Student: How does an antibody grip a site where positively charged lysines lie among tyrosines and aliphatic side chains, spread over strands, helices and loops? That is the problem posed by this DUF5405 domain-containing protein.

The target sequence is: MKIDIGNYRIISDERQFIIQSIGYVTESKVTKKENIGKEKTKNLAYYTSFKNALKYLANKIVLDNDDIKIIMDKLNELERKIDNMEGKHYGRK

The starting antibody Fv is: VH: QITLKESGPTLVKPTQTLTLTCTVSGFSLTSNNVHWIRQPPGKALEWLGVIYFDGNANYNAAFMSRLTITKDNSKNQVVLTMNNMDPVDTATYYCARGDGDNTAFFYWGQGTLVTVSS VL: DIQMTQSPSSLSASVGDRVTITCKASQDIQESVAWYQQKPGKAPKLLIYDAYKRNTGVPDRFSGSGYGTDFTFTISSLQPEDIATYFCQQDHDPPLTFGQGTKLEIK

Computed backbone of the complex, before any changes:
């Protein structure tokens, strides 16, 4: 399972839900590797509950943004993605 | 001015429970994660665990059977509790935090040496 | 768990020398490596994060590079105040793990 909102992602494996921060390798004057443009991730938190992982992500969206319009846009996008997962689970296509 | 400061006993007897307090200033525990790390004399640093801004904790599996990290947001305190102390647990204990989504430790407390001996 | 293997374990060099310390991760950690300086009796100080980014106030003589599993930390011109132990650390996955350290001495 994979949910992307802005620079954050929730992924899951058999045991846990992981909140990730997503970025991309950029060129710098000290970078010697030709990996520019590759996705990089940092694992921020680990939960056994999807609900708690969602709470962390929702709180992170609120904490990272000063503009209520941006916060609401991201929270609405998250809700839509959760709704699409619910429709998939109940057989809706 | 972001600061973290560890406090608690410097001498603990084997089998006793260690309680250390990290007092923070210049930032909120409701928006920042705080880690505990220790360093046995002359050895590498060991990560013990983290308490997230939402109050949930994640522990190093090597310690999780005897380790608890809690916090009081209003008192600006993060508390480490480690049961059943042994002389091998003699170390300097640090609290530390990252910087936003940068998970490297940008801010460290001064550390407190805890000696475990009879 | 991700192991960080650091080399050398100790190093002696003269003022003005170029010093290189390496760190190898047991699995791909992308750029998620940090480098710390620790002087006796003091907490570690973050020098480099994300393999190459210097922390605020860190002199230009300190640099880092690498991607994947092999990482390098360099002091371009060693100064007397650089006597310390240096550690790498991965911040890719918990448990967060540190290299065993390199003790740097001046000849």

Tutor: We can compare each variant with its parent, the best design up to that point. All structures and binding changes here come from a model that evaluates predicted interfaces, and none is measured. H: and L: mark the antibody's heavy and light chains, and residues without a prefix are the target's. Numbering runs sequentially along each chain.

Student: What does H:N33Y + L:Y52N do?

Tutor: It is computed to be unfavorable. In the parent, H:Asn33 only grazes Leu44 and Tyr56, while L:Tyr52 rests against the loop residues Ser28 and Val30. The variant has no reliable predicted pose, so the contacts cannot tell us which mutation is responsible.

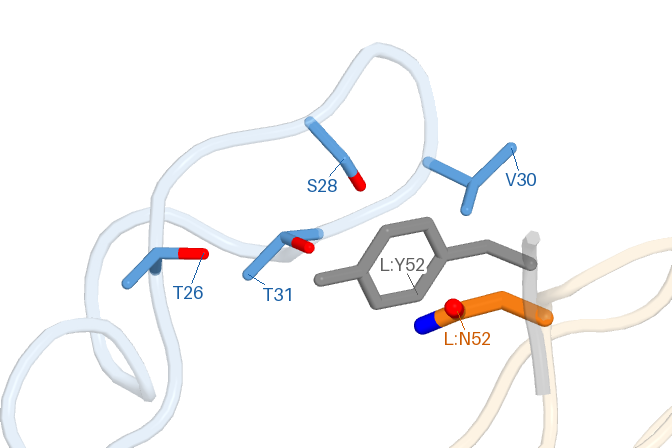
L:Y52N near Thr26, Ser28, Val30 and Thr31, with the old side chain gray, the new one orange and target residues blue. Here and below, any dashes link polar atoms that lie close in one sampled model; the description keeps to bonds found in a majority of the models.

Student: And H:N56L + L:D50E?

Tutor: The pair is computed to be neutral, so the parent stays. H:Leu56 keeps the asparagine's contact with Tyr47 and also reaches the target's Asn52. L:Glu50 preserves the salt bridge to Lys42, which gains contacts from H:Thr103 and L:Ser32. These additions bring no evident benefit.

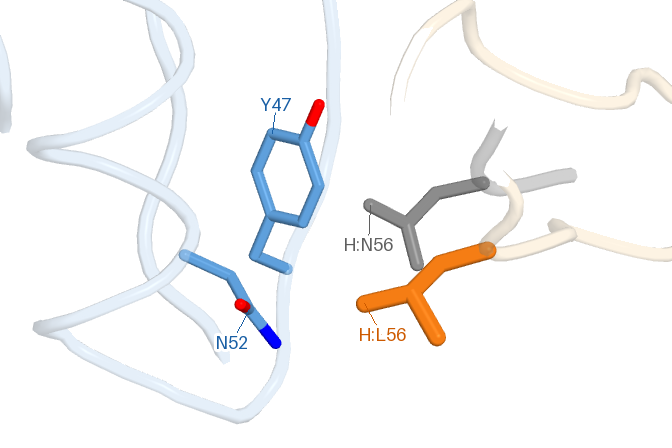
H:N56L beside the target's Tyr47 and Asn52.

Student: What about H:Y52Q?

Tutor: That variant is far less likely to bind, by the model. H:Tyr52, in CDR-H2, lies against Ala45 and Tyr56 and hydrogen-bonds to the backbone of Tyr46. No trustworthy structure emerges with glutamine, but a polar amide is plausibly a poor replacement for that nonpolar packing.

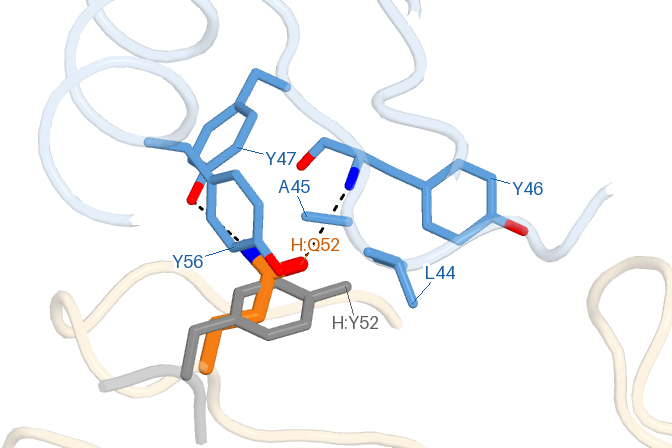
H:Y52Q with target residues Leu44 to Tyr47 and Tyr56.

Student: How does L:Y52P fare?

Tutor: Predicted binding is about unchanged. Proline only brushes Ser28, Val30 and Thr31, while L:Gln30 gains a hydrogen bond to Thr41 and L:Glu31 gains packing against Lys40. The ring's contact with this loop seems dispensable, though the parent keeps it.

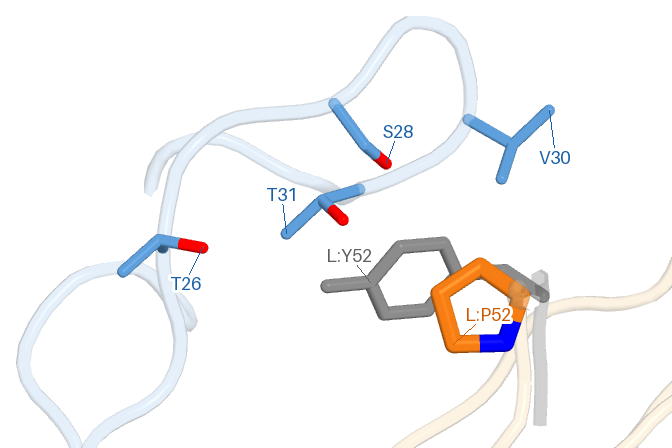
L:Y52P beside Ser28, Val30 and Thr31.

Student: What happens with H:S31R + L:D91N?

Tutor: It is about as likely to bind as the parent, by the model. H:Arg31 still touches Leu63 and adds a hydrogen bond to its backbone. L:Asn91 gives up the salt bridge to Lys42, and light-chain contacts with Lys40 and Tyr46 are lost too. A gain may be offsetting a loss.

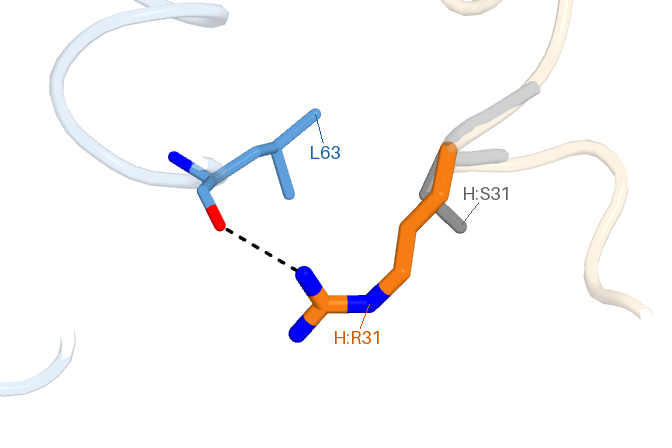
H:S31R next to Leu63.

Student: And H:N56H + L:E31W?

Tutor: This pair is computed to be favorable and becomes the parent. H:His56 lies against Tyr47 as the asparagine does, perhaps with a better ring-to-ring fit. L:Trp31, in CDR-L1, keeps the contact with Val25 and trades the Lys40 salt bridge for packing along that lysine. This comparison cannot divide the credit.

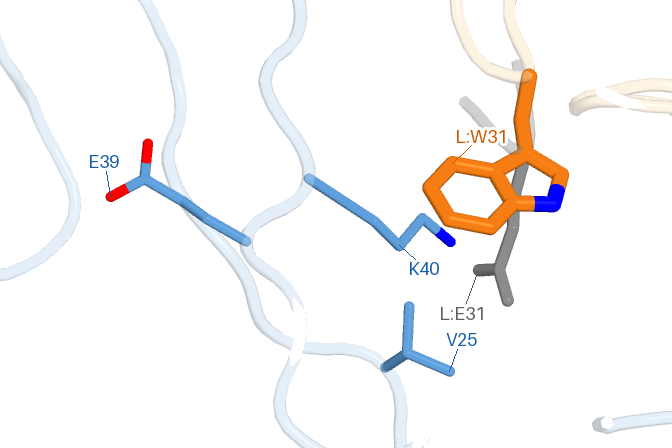
L:E31W with Val25, Glu39 and Lys40.

Student: What comes of H:F53Q + L:P94Y?

Tutor: It is computed to be strongly unfavorable. In the parent, H:Phe53 covers the helical residues Tyr56, Asn59 and Leu63, and L:Pro94 meets Tyr46. The variant cannot be placed with confidence, so lost hydrophobic cover and crowding near Tyr46 are both only possibilities.

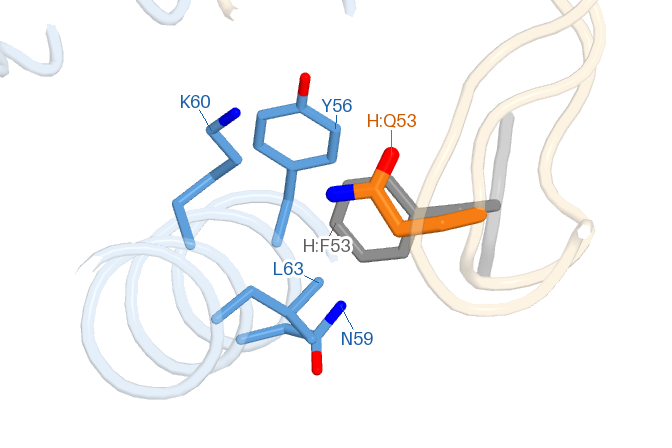
H:F53Q facing Tyr56, Asn59, Lys60 and Leu63.

Student: How about H:Y52L + L:P94L?

Tutor: By the model, this variant is more likely to bind, and both mutations carry forward. H:Leu52 retains packing with Ala45 and Tyr47 but loses Tyr56 and the hydrogen bond to the Tyr46 backbone. H:Asn58 now bonds to that backbone, L:Leu94 sits against Tyr46, and H:Asn102 bonds to Lys42. Either leucine could drive the gain, but a nonpolar side chain apparently suffices at H:52.

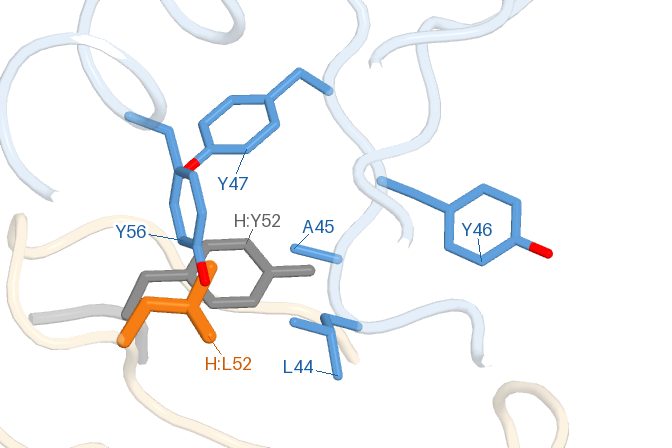
H:Y52L among Ala45, Tyr46, Tyr47 and Tyr56.

Student: What does L:S32G + L:D50K do?

Tutor: The combination is computed to be unfavorable. L:Ser32 has little contact to lose, whereas L:Asp50 pairs with both Lys40 and Lys42. Neither replacement holds the target steadily. Putting a positive charge beside two lysines is the likelier cause, although CDR-H3 also rearranges its contacts with Lys42.

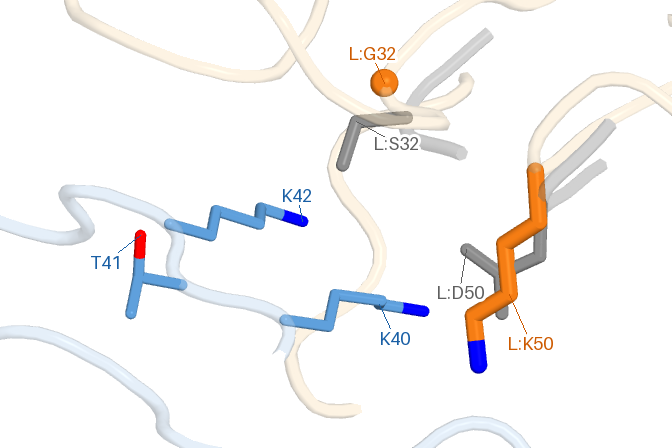
L:D50K and L:S32G near Lys40, Thr41 and Lys42.

Student: And L:Y52T?

Tutor: It comes out neutral in the model and is not adopted. Threonine touches Val30 just as tyrosine does, again suggesting that this position does not need a large ring.

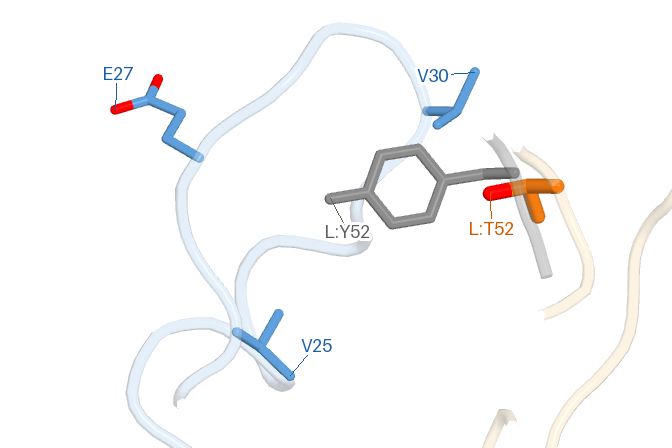
L:Y52T with Val25, Glu27 and Val30.

Student: What about H:S31W + L:W31K?

Tutor: That one is less likely to bind, by the model. H:Trp31 touches Leu63, as serine already does. The parent's L:Trp31 spans Val25, Thr31, Asn35 and Lys40, and lysine keeps none of these contacts. Lost packing and repulsion from Lys40 could both contribute.

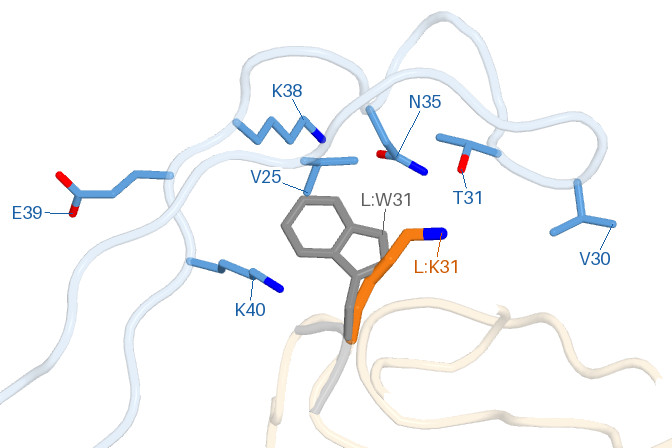
L:W31K among Val25, Thr31, Asn35 and Lys40.

Student: How does L:D93L fare?

Tutor: It is computed to be unfavorable. L:Asp93, in CDR-L3, hydrogen-bonds to Asn43 and Tyr46. Leucine still leans on Asn43, but its side chain can make neither bond, and bonds to Lys42 and Glu39 disappear elsewhere. A new bond from the L:Leu94 backbone to Tyr46 apparently does not compensate.

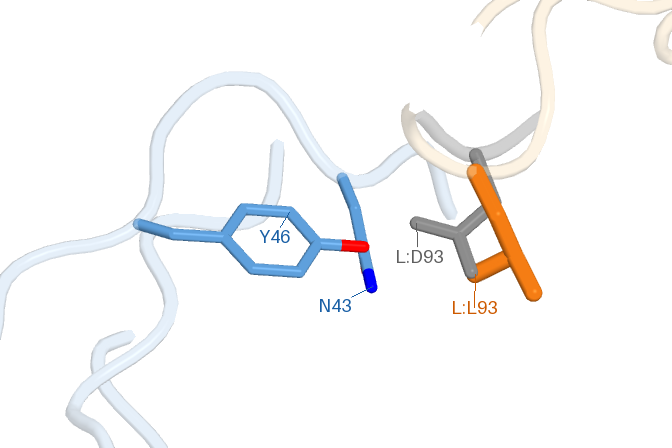
L:D93L beside Asn43 and Tyr46.

Student: What happens with H:D101G + L:D50L?

Tutor: By the model, binding becomes far less likely. H:Asp101, in CDR-H3, forms a salt bridge with Lys60, hydrogen-bonds to Tyr8 and nestles against Ser21 and Leu44. Glycine does none of this. L:Leu50 touches Lys40 but forfeits both of the aspartate's salt bridges. Removing acidic partners from three lysines at once probably explains the size of the loss.

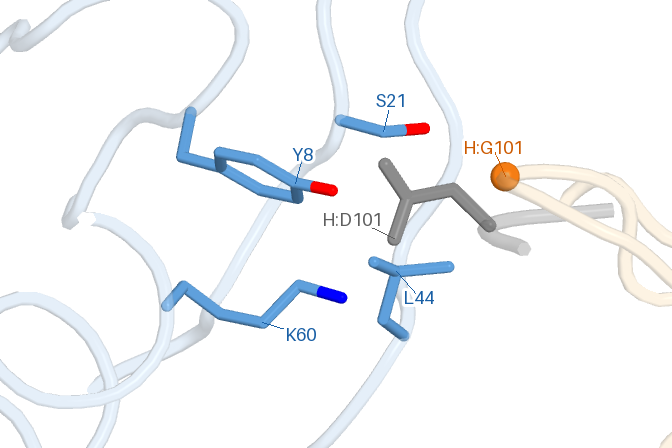
H:D101G with Tyr8, Ser21, Leu44 and Lys60.

Student: And H:D54W + L:D91Y?

Tutor: This is computed to be very unfavorable. In the parent, H:Asp54 hydrogen-bonds to Tyr47 and L:Asp91 pairs with Lys42. Bulky rings may not fit where these small acids sit, but the variant's pose is too uncertain to confirm that.

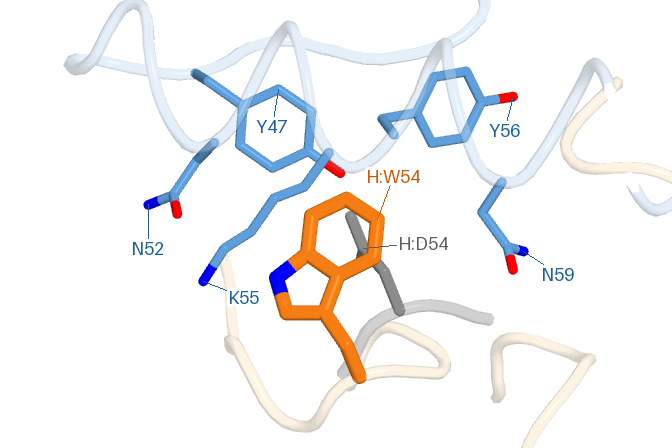
H:D54W near the target's Tyr47, Asn52, Lys55, Tyr56 and Asn59.

Student: What does H:H56F do?

Tutor: It is computed to be neutral, so histidine stays. Phenylalanine keeps the Tyr47 packing and adds the target's Asn52, but loses histidine's hydrogen bond to the Tyr46 backbone. That looks like an even trade.

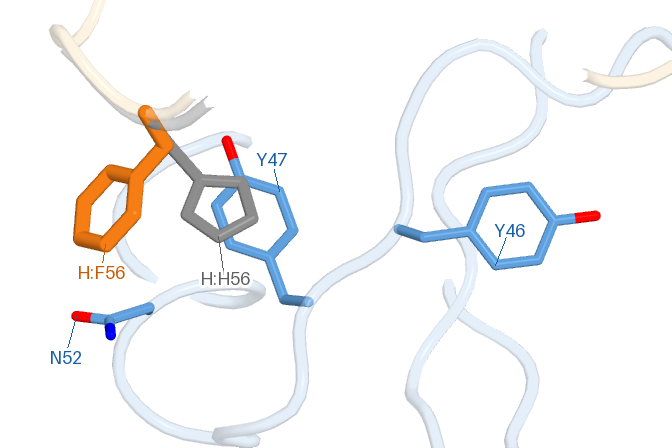
H:H56F beside the target's Tyr46, Tyr47 and Asn52.

Student: How about H:N58F + L:Q30L?

Tutor: The variant is much less likely to bind, by the model. Both parent amides hydrogen-bond to the target's backbone, H:Asn58 at Tyr46 and L:Gln30 at Glu39 and Thr41. Hydrocarbon side chains cannot do that, which is a plausible cause, though there is no dependable structure to check.

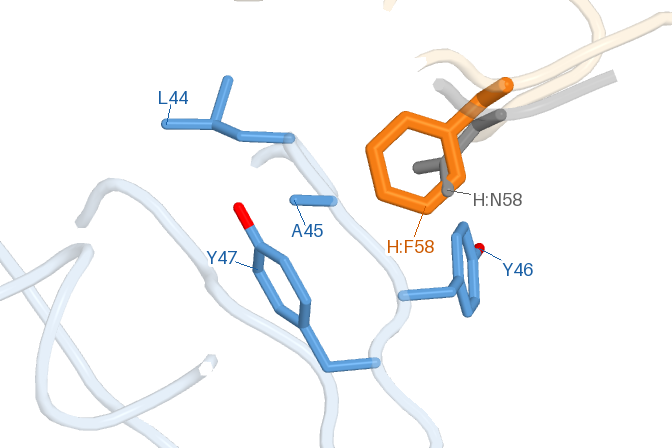
H:N58F along target residues Leu44 to Tyr47.

Student: And H:N58V + L:D91E?

Tutor: It is computed to be strongly unfavorable. H:Val58 loses the backbone hydrogen bond and scarcely reaches Ala45 and Tyr46, while H:Leu52 loses Ala45 and L:Gln30 loses Lys40. L:Glu91 keeps the Lys42 salt bridge. Suspicion therefore falls on the valine, although the longer acid might also shift the fit.

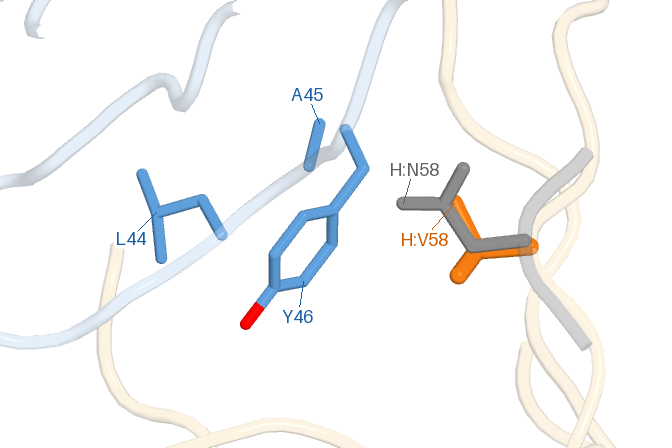
H:N58V beside Leu44, Ala45 and Tyr46.

Student: What comes of L:W31E?

Tutor: It is computed to be favorable and is kept. Glutamate gives up Thr31 and Asn35 but still touches Val25 and restores the Lys40 salt bridge. Nearby, L:Tyr52 gains Ser28 and L:Ser65 gains Val30. Charge pairing seems worth more here than broad packing. This hints that histidine supplies the benefit in H:N56H + L:E31W, though the background differs.

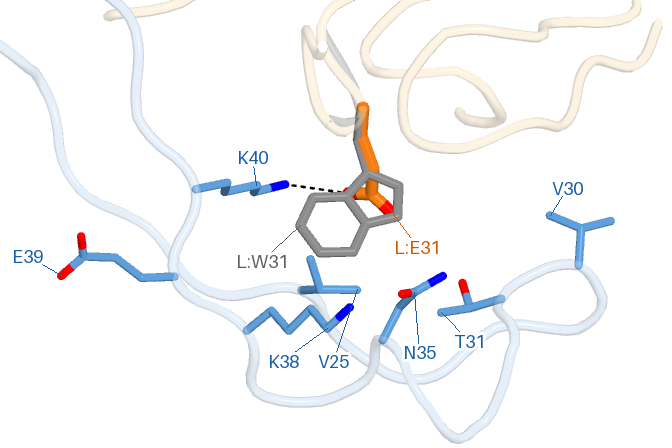
L:W31E among Val25, Thr31, Asn35 and Lys40.

Student: Which design is best overall?

Tutor: That last variant, which differs from the start by H:Y52L + H:N56H + L:P94L. It is far more likely to bind than the start, by the model, and its interface is predicted with confidence.

Its sequence is: VH: QITLKESGPTLVKPTQTLTLTCTVSGFSLTSNNVHWIRQPPGKALEWLGVILFDGHANYNAAFMSRLTITKDNSKNQVVLTMNNMDPVDTATYYCARGDGDNTAFFYWGQGTLVTVSS VL: DIQMTQSPSSLSASVGDRVTITCKASQDIQESVAWYQQKPGKAPKLLIYDAYKRNTGVPDRFSGSGYGTDFTFTISSLQPEDIATYFCQQDHDLPLTFGQGTKLEIK

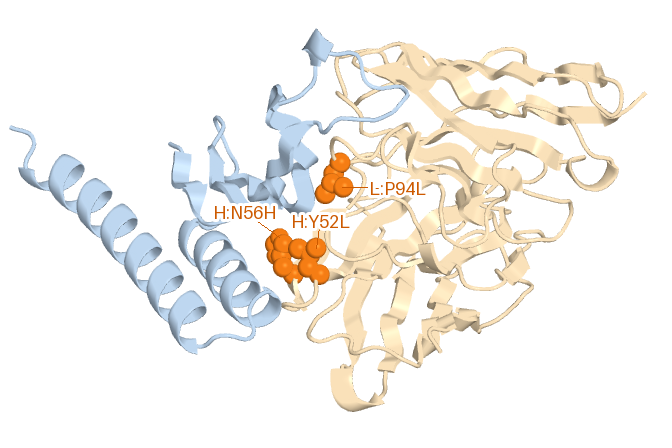
The final complex, with the target pale blue, the binder pale orange and side chains that differ from the start as orange spheres.

Student: So what does this target want from a binder?

Tutor: The predictions favor acids facing its lysines: L:Glu31 at Lys40, L:Asp50 and L:Asp91 at Lys42, and H:Asp101 at Lys60. They favor nonpolar packing from H:Leu52 on Ala45 and Tyr47, H:Phe53 on the helix, and L:Leu94 on Tyr46, with histidine or phenylalanine at H:56 against Tyr47. They also favor hydrogen-bonding side chains along the strand, namely the amides L:Gln30 and H:Asn58 for its backbone, L:Asp93 for Asn43 and Tyr46, and H:Asp54 for Tyr47. L:52 is more permissive, accepting proline or threonine.

The changes to avoid, by the model, are glutamine in the hydrophobic patch, lysine opposite the target's lysines, and nonpolar or bulky replacements for the hydrogen-bonding residues. Much of this is inferred from paired mutations, so the most direct guidance is to keep a hydrophobic side chain at H:52, aspartate at L:93 and glutamate at L:31.